# A minibinder against an RNA polymerase sigma factor 70 region 4 domain

A tryptophan on one of the target's helices offered the site its broadest side chain, with methionine and leucine beside it and several glutamates nearby. The target was an RNA polymerase sigma factor 70 region 4 type 2 domain-containing protein, possibly just one domain of it, and the binder was a helical minibinder of 65 residues. All structures and binding effects described here were computed, and none was measured.

Target sequence: MKRKSTAKAILSNLHVLRERRYVGDLGASDTLIDFERALALAKLTKRQSEAIRLHYYDGYKQAKVAEIMKIAQQNVGALLERATDEIDEVYEMWAWLDGELTPADFVDEIETEENLCA

Starting binder: METEAERGLRRMARIMARLARRAKEEGDGEALEIIREAVETVEKRAKPNTRLASEVLPYLLEVLQ

This is the structural model for those sequences.
């Protein structure tokens, strides 16, 4: 069973979180600090980072991102999905270490083909 | 036969190893130290004579060298 993506939730609300941080919301600030740490640790590829930037930060729809990057739109979707999965893996590691989840809670009986192709 | 807990440990070890290798490839010593501290935390929590202590941790510590 896949968990709801923490990365997608933060990225989908990025502009709200940034505005809340600007006006002193400590919860938003903490959330963005943790996200920025997770992003730095994930070491996304250049293509993944570009897709994330264009879609979530700059607000372009995936079709426009595909046009800008000169790749097929389905490849944009795959880049975004893999990128958010990799960020989520950092959050999974942290949750496991903090004792919020046991090793059994991280069970993934089959690795994805994307993981094997990377 | 591998238990559910053992599968989870294998997944976590793969995640930690991947992050460490990426940090090494970029020469990011700060990121490497973050992963090292995470592995040490796992080591402190590991029960003696478990697969975590005998197989998973030595692999992760070797990757971090």
């Amino acid at each position: 069973m896949k968990r709801k993506s923490t990365a997608k939730a933060i990225l989908s609300n990025l502009h709200v979180l940034r505005e809340r941080r600007y006006v002193g919301d400590l919860g938003a600030s903490d959330t963005l600090i943790d996200f920025e740490r997770a992003l730095a640790l994930a070491k996304l590829t250049k293509r993944q980072s570009e897709a994330i930037r264009l879609h979530y930060y700059d607000g372009y729809k995936q079709a426009k991102v595909a046009e800008i990057m000169k790749i097929a739109q389905q490849n944009v979707g795959a880049l975004l999905e893999r990128a958010t999965d990799e960020i989520d893996e950092v959050y999974e590691m942290w949750a496991w270490l903090d004792g919020e989840l046991t090793p059994a809670d991280f069970v993934d009986e089959i690795e994805t083909e994307e993981n094997l192709c990377a | 036969m591998e238990t559910e807990a053992e599968r989870g440990l294998r997944r976590m070890a793969r995640i930690m190893a991947r992050l460490a290798r990426r940090a090494k490839e970029e020469g990011d010593g700060e990121a490497l130290e973050i992963i090292r501290e995470a592995v040490e935390t796992v080591e402190k929590r590991a029960k003696p004579n478990t697969r975590l202590a005998s197989e998973v941790l030595p692999y992760l510590l070797e990757v971090l060298q």

Each candidate carried one or more binder mutations and was compared with the parent sequence, the best design up to that point.

## Helix 1 and its neighbors

R18I replaced a helix 1 arginine that formed a salt bridge with target E89 while lying near the like charge of target R82. Predicted affinity fell sharply, and the binder could not be placed reliably. The salt bridge was probably worth more than any relief from repulsion, and isoleucine may have been ill suited to such charged surroundings.

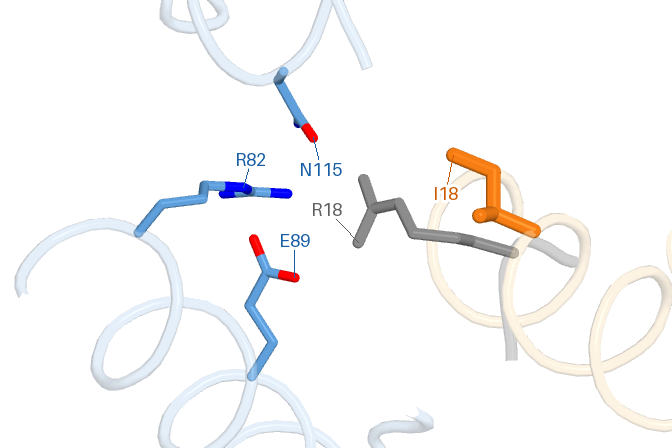
R18I near target R82 and E89, overlaid on the parent's pose, with the old side chain gray, the new one orange and target residues blue. Here and below, any dashes link polar atoms that lie close in one sampled model; the discussion ignores those that don't recur across predictions.

A5M lengthened a side chain near the start of helix 1 that only grazed target P103. It was predicted to be tolerated, with no real gain, and the parent sequence stayed. The methionine made no lasting contact with the target, which likely explained the indifference.

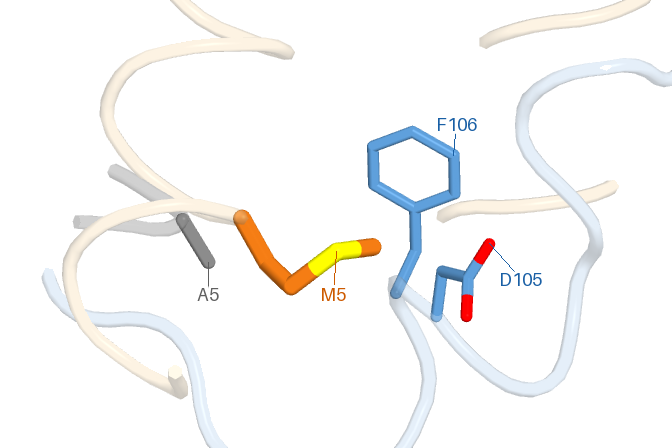
A5M near target D105 and F106, with the old binder laid onto the new pose.

In L19F/A31S/A38V, the original leucine rested against target A42, V90 and M93. On helix 2, A31 brushed target L41 and K43, and A38 touched target L97. The candidate came out far behind in the prediction, without a dependable binding mode. A rigid phenyl ring may have crowded the leucine's niche, although any of the mutations could have contributed.

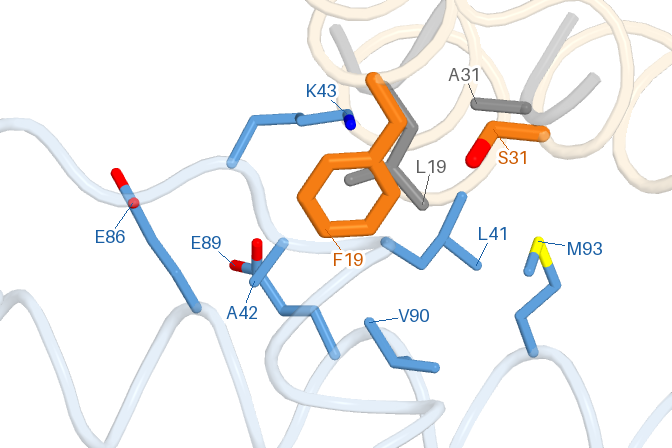
L19F and A31S, with target L41, A42, K43, V90 and M93.

R22I altered a helix 1 arginine that hydrogen-bonded to the backbone of target A42, lay along K43 and paired with E86, close to the positive R82. This variant was predicted to bind much more weakly, and its position on the target was uncertain. A branched hydrocarbon probably made a poor neighbor for these polar groups.

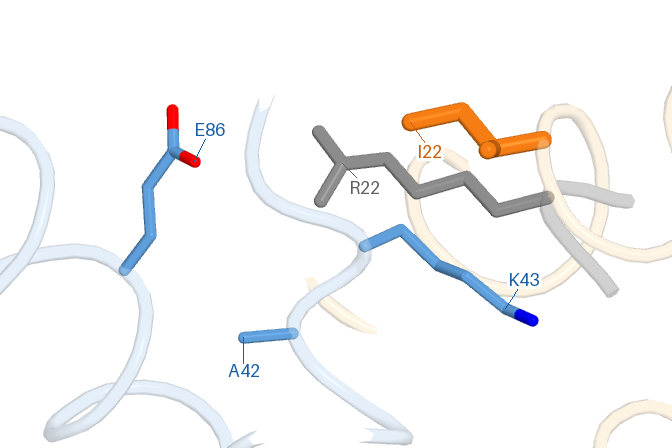
R22I beside target A42, K43 and E86.

## The central face of helix 1

R11Y/M12L/E26Y changed the binder's salt-bridge partners for target E92 and K43, at positions 11 and 26 respectively. It also replaced M12, which lay across target E92, M93 and W96. The set was predicted to be severely damaging, and no convincing complex emerged. Lost charge pairing was a plausible cause, but could not be separated from the shorter, branched side chain at 12.

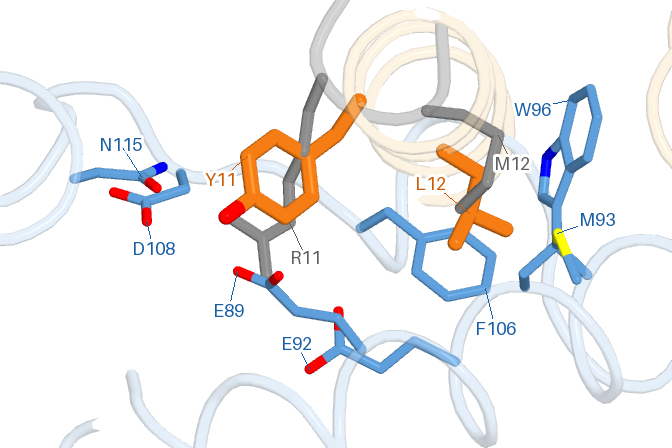
R11Y and M12L overlaid on the parent's pose, with target E89, E92, M93 and W96.

The next candidate, M12F/L19M/D28G, changed M12 and L19, both in contact with target M93, along with a loop aspartate paired with target K43. Predicted affinity dropped steeply, leaving the binder's placement unresolved. Reshaped nonpolar contacts, the missing charge or a floppier glycine loop could each have been responsible.

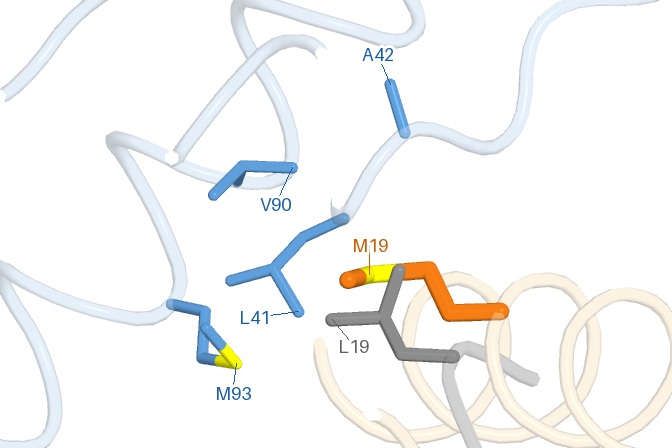
L19M among target L41, A42, V90 and M93.

R11S/M12F/R45S combined the same phenylalanine with serines in place of R11, the partner of target E92, and R45, which lay against target L97 and hydrogen-bonded to its backbone. In the prediction it finished far behind the parent sequence, with no trustworthy docking. Serine was presumably too short for either arginine's role. The mutation at 12 again had company, so its own effect remained unknown.

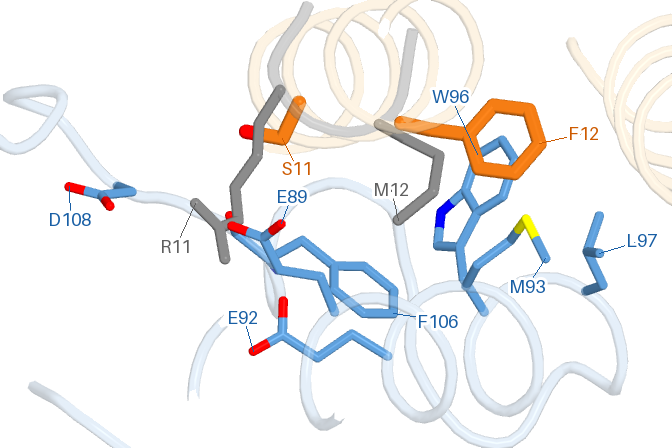
R11S and M12F overlaid on the parent's pose, near target E92, M93, W96 and L97.

I15N put a small amide where the binder's isoleucine leaned on target E89. Much weaker binding was predicted, and the complex became ill defined. Even beside a glutamate, this position seemed to need nonpolar bulk, perhaps to cover the carbon stem of that side chain. Asparagine also tends to destabilize helices.

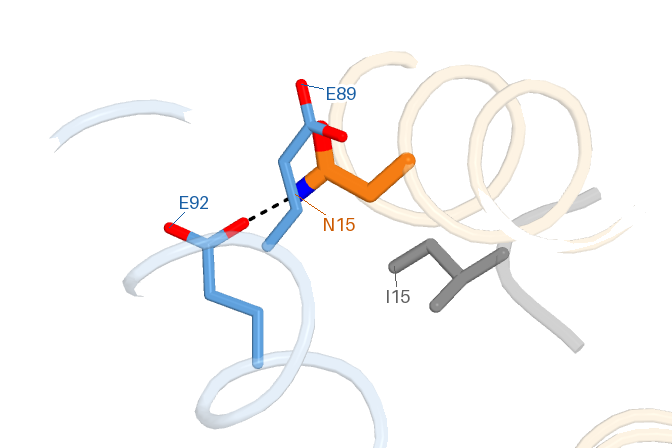
I15N next to target E89 and E92.

## The K43 rim and the W96 flank

R22N returned to the arginine that engaged target A42, K43 and E86. Predicted affinity was essentially unchanged, and the parent sequence was retained. The binder shifted, and the asparagine kept only the contact with K43. The salt bridge and backbone hydrogen bond thus appeared dispensable, perhaps offset by the end of repulsion from target R82. Taken with R22I, this suggested that polarity mattered more here than charge.

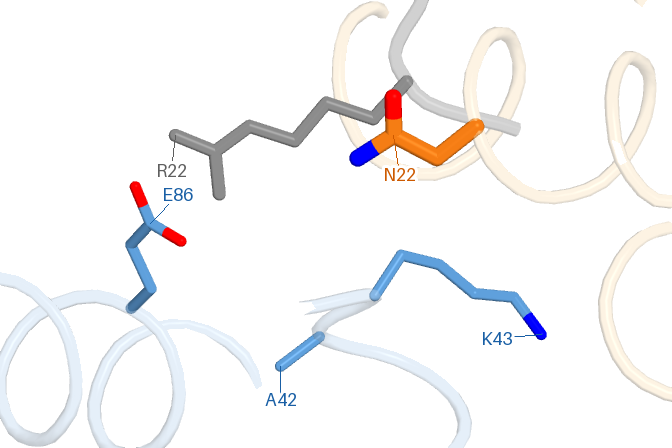
R22N with target A42, K43 and E86.

On helix 2, V42Q replaced a valine that sat against target W96. The prediction put it far behind and offered no reliable arrangement of the chains. A longer, polar side chain probably matched the indole ring less well than compact valine had.

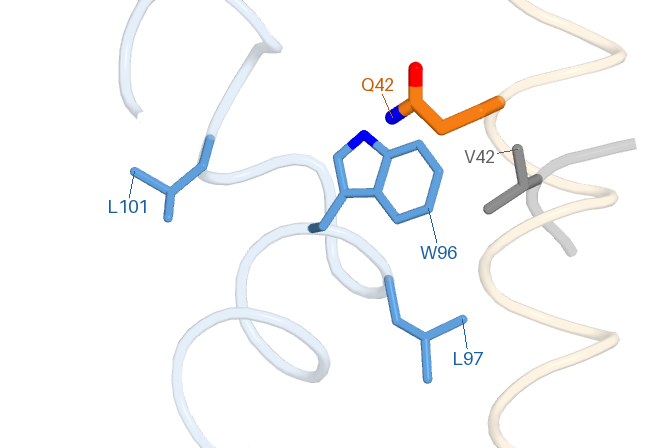
V42Q near target W96, L97 and L101.

G8L added a side chain to helix 1 where glycine had scarcely reached target P103. It was predicted to bind more tightly and became the parent sequence. The leucine met target W96, L101 and P103, apparently filling vacant nonpolar space, and may also have steadied the helix. As the binder shifted, its E37 reached target L97, its A38 reached M93, and its T41 traded contact with L97 for a hydrogen bond to W96. Binder M12 lost touch with M93.

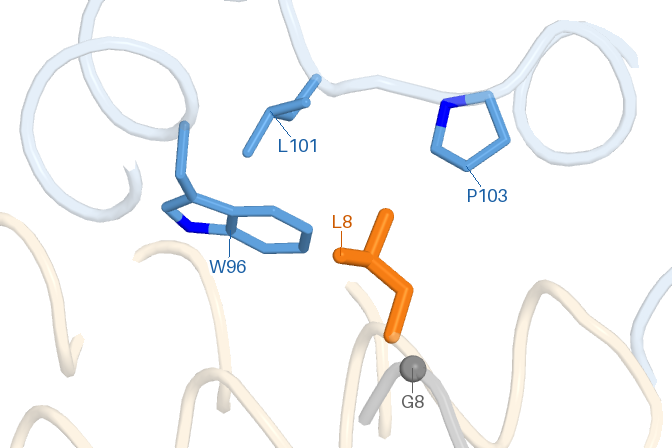
G8L among target W96, L101 and P103, with the old binder laid onto the new pose.

R22K/E26D/T41I was built on the G8L parent. Binder R22 engaged target A42, K43 and E86, E26 paired with target K43, and T41 held the hydrogen bond to target W96. Predicted affinity fell, and the mutations were dropped. Lysine and aspartate preserved their predecessors' contacts, while isoleucine touched W96 and L97 without the hydrogen bond. That loss may have been the cost, though it was not tested alone.

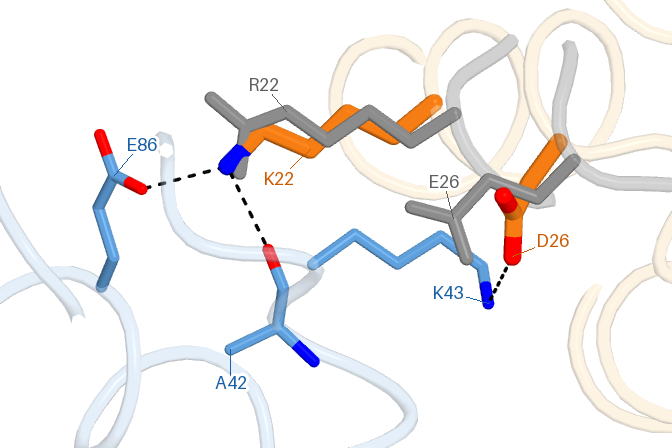
R22K and E26D around target A42, K43 and E86.

E6R/R18I/E37Q reversed the charge of binder E6, which had no regular target partner, replaced the arginine paired with target E89, and neutralized the glutamate touching target L97. The combination was predicted to be highly damaging, with no well-defined complex. R18I had done as much by itself in the starting design, making it the likeliest cause.

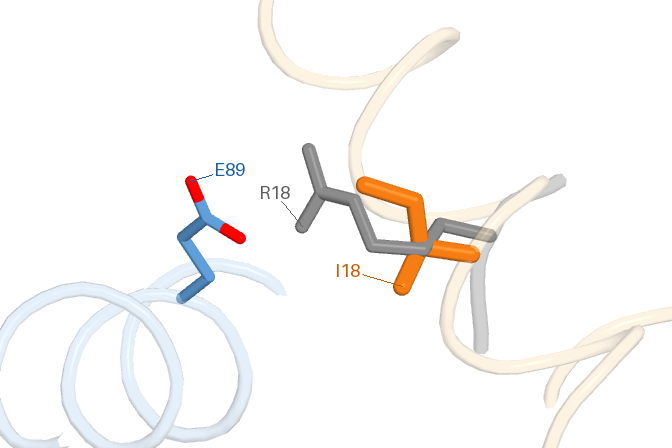
R18I beside target E89, overlaid on the parent's pose.

## The M93–L97 surface and its charged border

A38Y enlarged a helix 2 alanine that touched target M93 and L97. Predicted affinity rose greatly, and this candidate took over as the parent sequence. Tyrosine kept those contacts and extended to target W94, both resting against it and forming a hydrogen bond. Its ring probably covered nonpolar surface beyond alanine's reach while still offering a polar tip. The binder moved again, restoring the contact of its M12 with target M93 and laying its R11 against E92. Binder I35 left M93, E37 left L97, and T41 lost its hydrogen bond to W96, so that bond was evidently not essential in this arrangement.

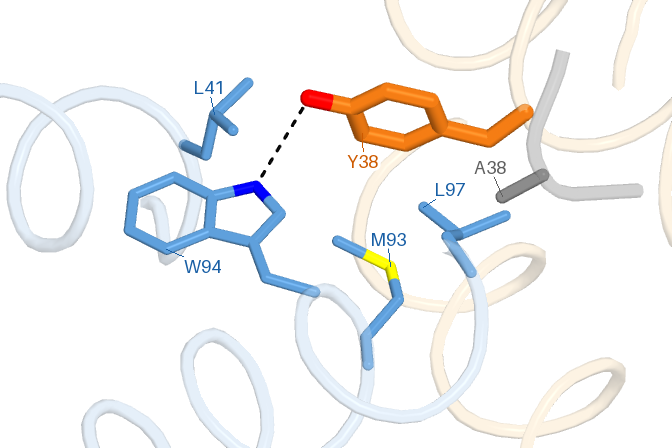
A38Y with target L41, M93, W94 and L97.

R18K/R22K/V63A followed on the G8L/A38Y parent. Binder R18 paired with target E89 and touched E86, R22 paired with E86 and hydrogen-bonded to the backbone of target A42 and K43, and V63 on helix 3 made no persistent target contact. The candidate came out ahead in the prediction, and all its mutations were carried forward. The lysines kept the salt bridges and the bond to A42, although K18 left E86 and K22 lost the bond to K43. Elsewhere, binder A5 gained contact with target P103 and M16 with L97, while R11 lost a salt bridge to E89. These contacts did not clearly explain the gain, and no single mutation could be credited.

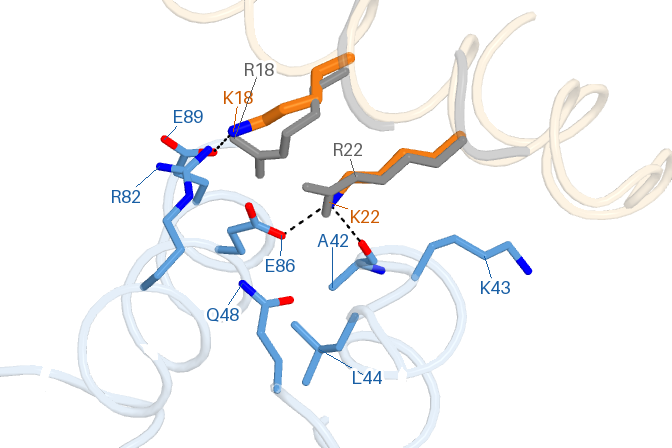
R18K and R22K, with target A42, K43, R82, E86 and E89.

M12N/Y38D/P48D replaced the binder methionine lying on target E92, M93 and W96, the tyrosine on M93, W94 and L97, and a loop proline with no consistent target contact. It was predicted to bind far more weakly. Asparagine retained only W96, and aspartate kept L97 and a hydrogen bond to W94 but lost M93, while D48 found no partner. The binder slid so that its L19 and I34 met target L41, with L19 leaving M93 and M16 leaving W96. Lost nonpolar coverage was the probable reason, and the hydrogen bond did not make up for it.

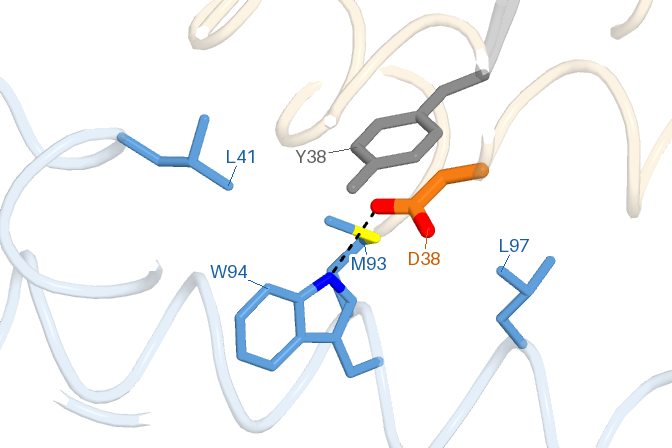
Y38D near target L41, M93, W94 and L97.

M16E introduced a negative charge where the binder's methionine nestled among target M93, W96 and L97. The predicted loss of affinity was large, and the binder had no clear resting place. Burying a carboxylate among these nonpolar side chains would likely have cost it its water without supplying an opposite charge.

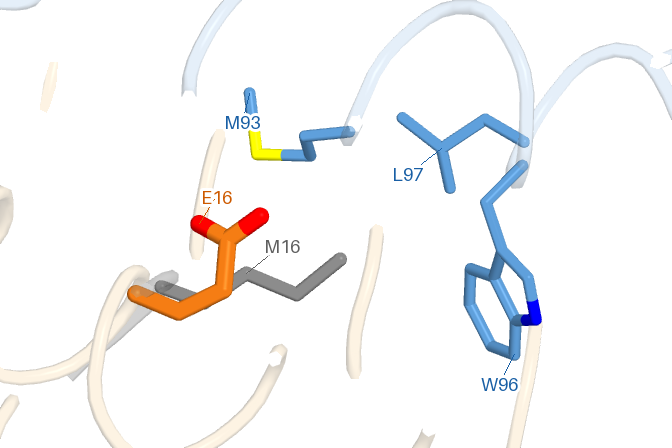
M16E overlaid on the parent's pose, with target M93, W96 and L97.

## What the target wants from a binder

The best design carried G8L/R18K/R22K/A38Y/V63A. It had a confidently modelled interface and came out far ahead of the starting binder in the prediction.

Final binder: METEAERLLRRMARIMAKLARKAKEEGDGEALEIIREYVETVEKRAKPNTRLASEVLPYLLEALQ

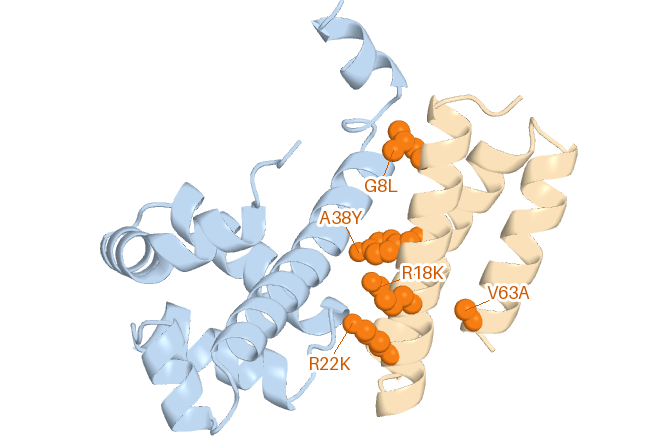
The whole final complex, with the target pale blue, the binder pale orange and side chains differing from the start as orange spheres.

The predictions favored thorough nonpolar coverage of target M93, W96 and L97. Binder M12, I15, M16, L19 and V42 supplied it, although M12 and L19 were only ever changed alongside other residues. The clearest gains came from enlarging small residues at its margins: leucine at 8, which ended up against target W96, T102 and F106, and tyrosine at 38, which reached target W94. Extra bulk at 5 found no partner and brought no predicted benefit.

Around this core, the predictions favored arginine or lysine at binder position 18, facing target E89, and a polar residue at 22, near target E86. The best design also kept R11 opposite target E92, E26 and D28 opposite target K43, and R45 bonded to the backbone of target W96 and L97, though their individual worth was not established. The changes to avoid, on these predictions, were isoleucine at 18 or 22 and polar or charged replacements at 15, 16 and 42, such as the asparagine, glutamate and glutamine tried there.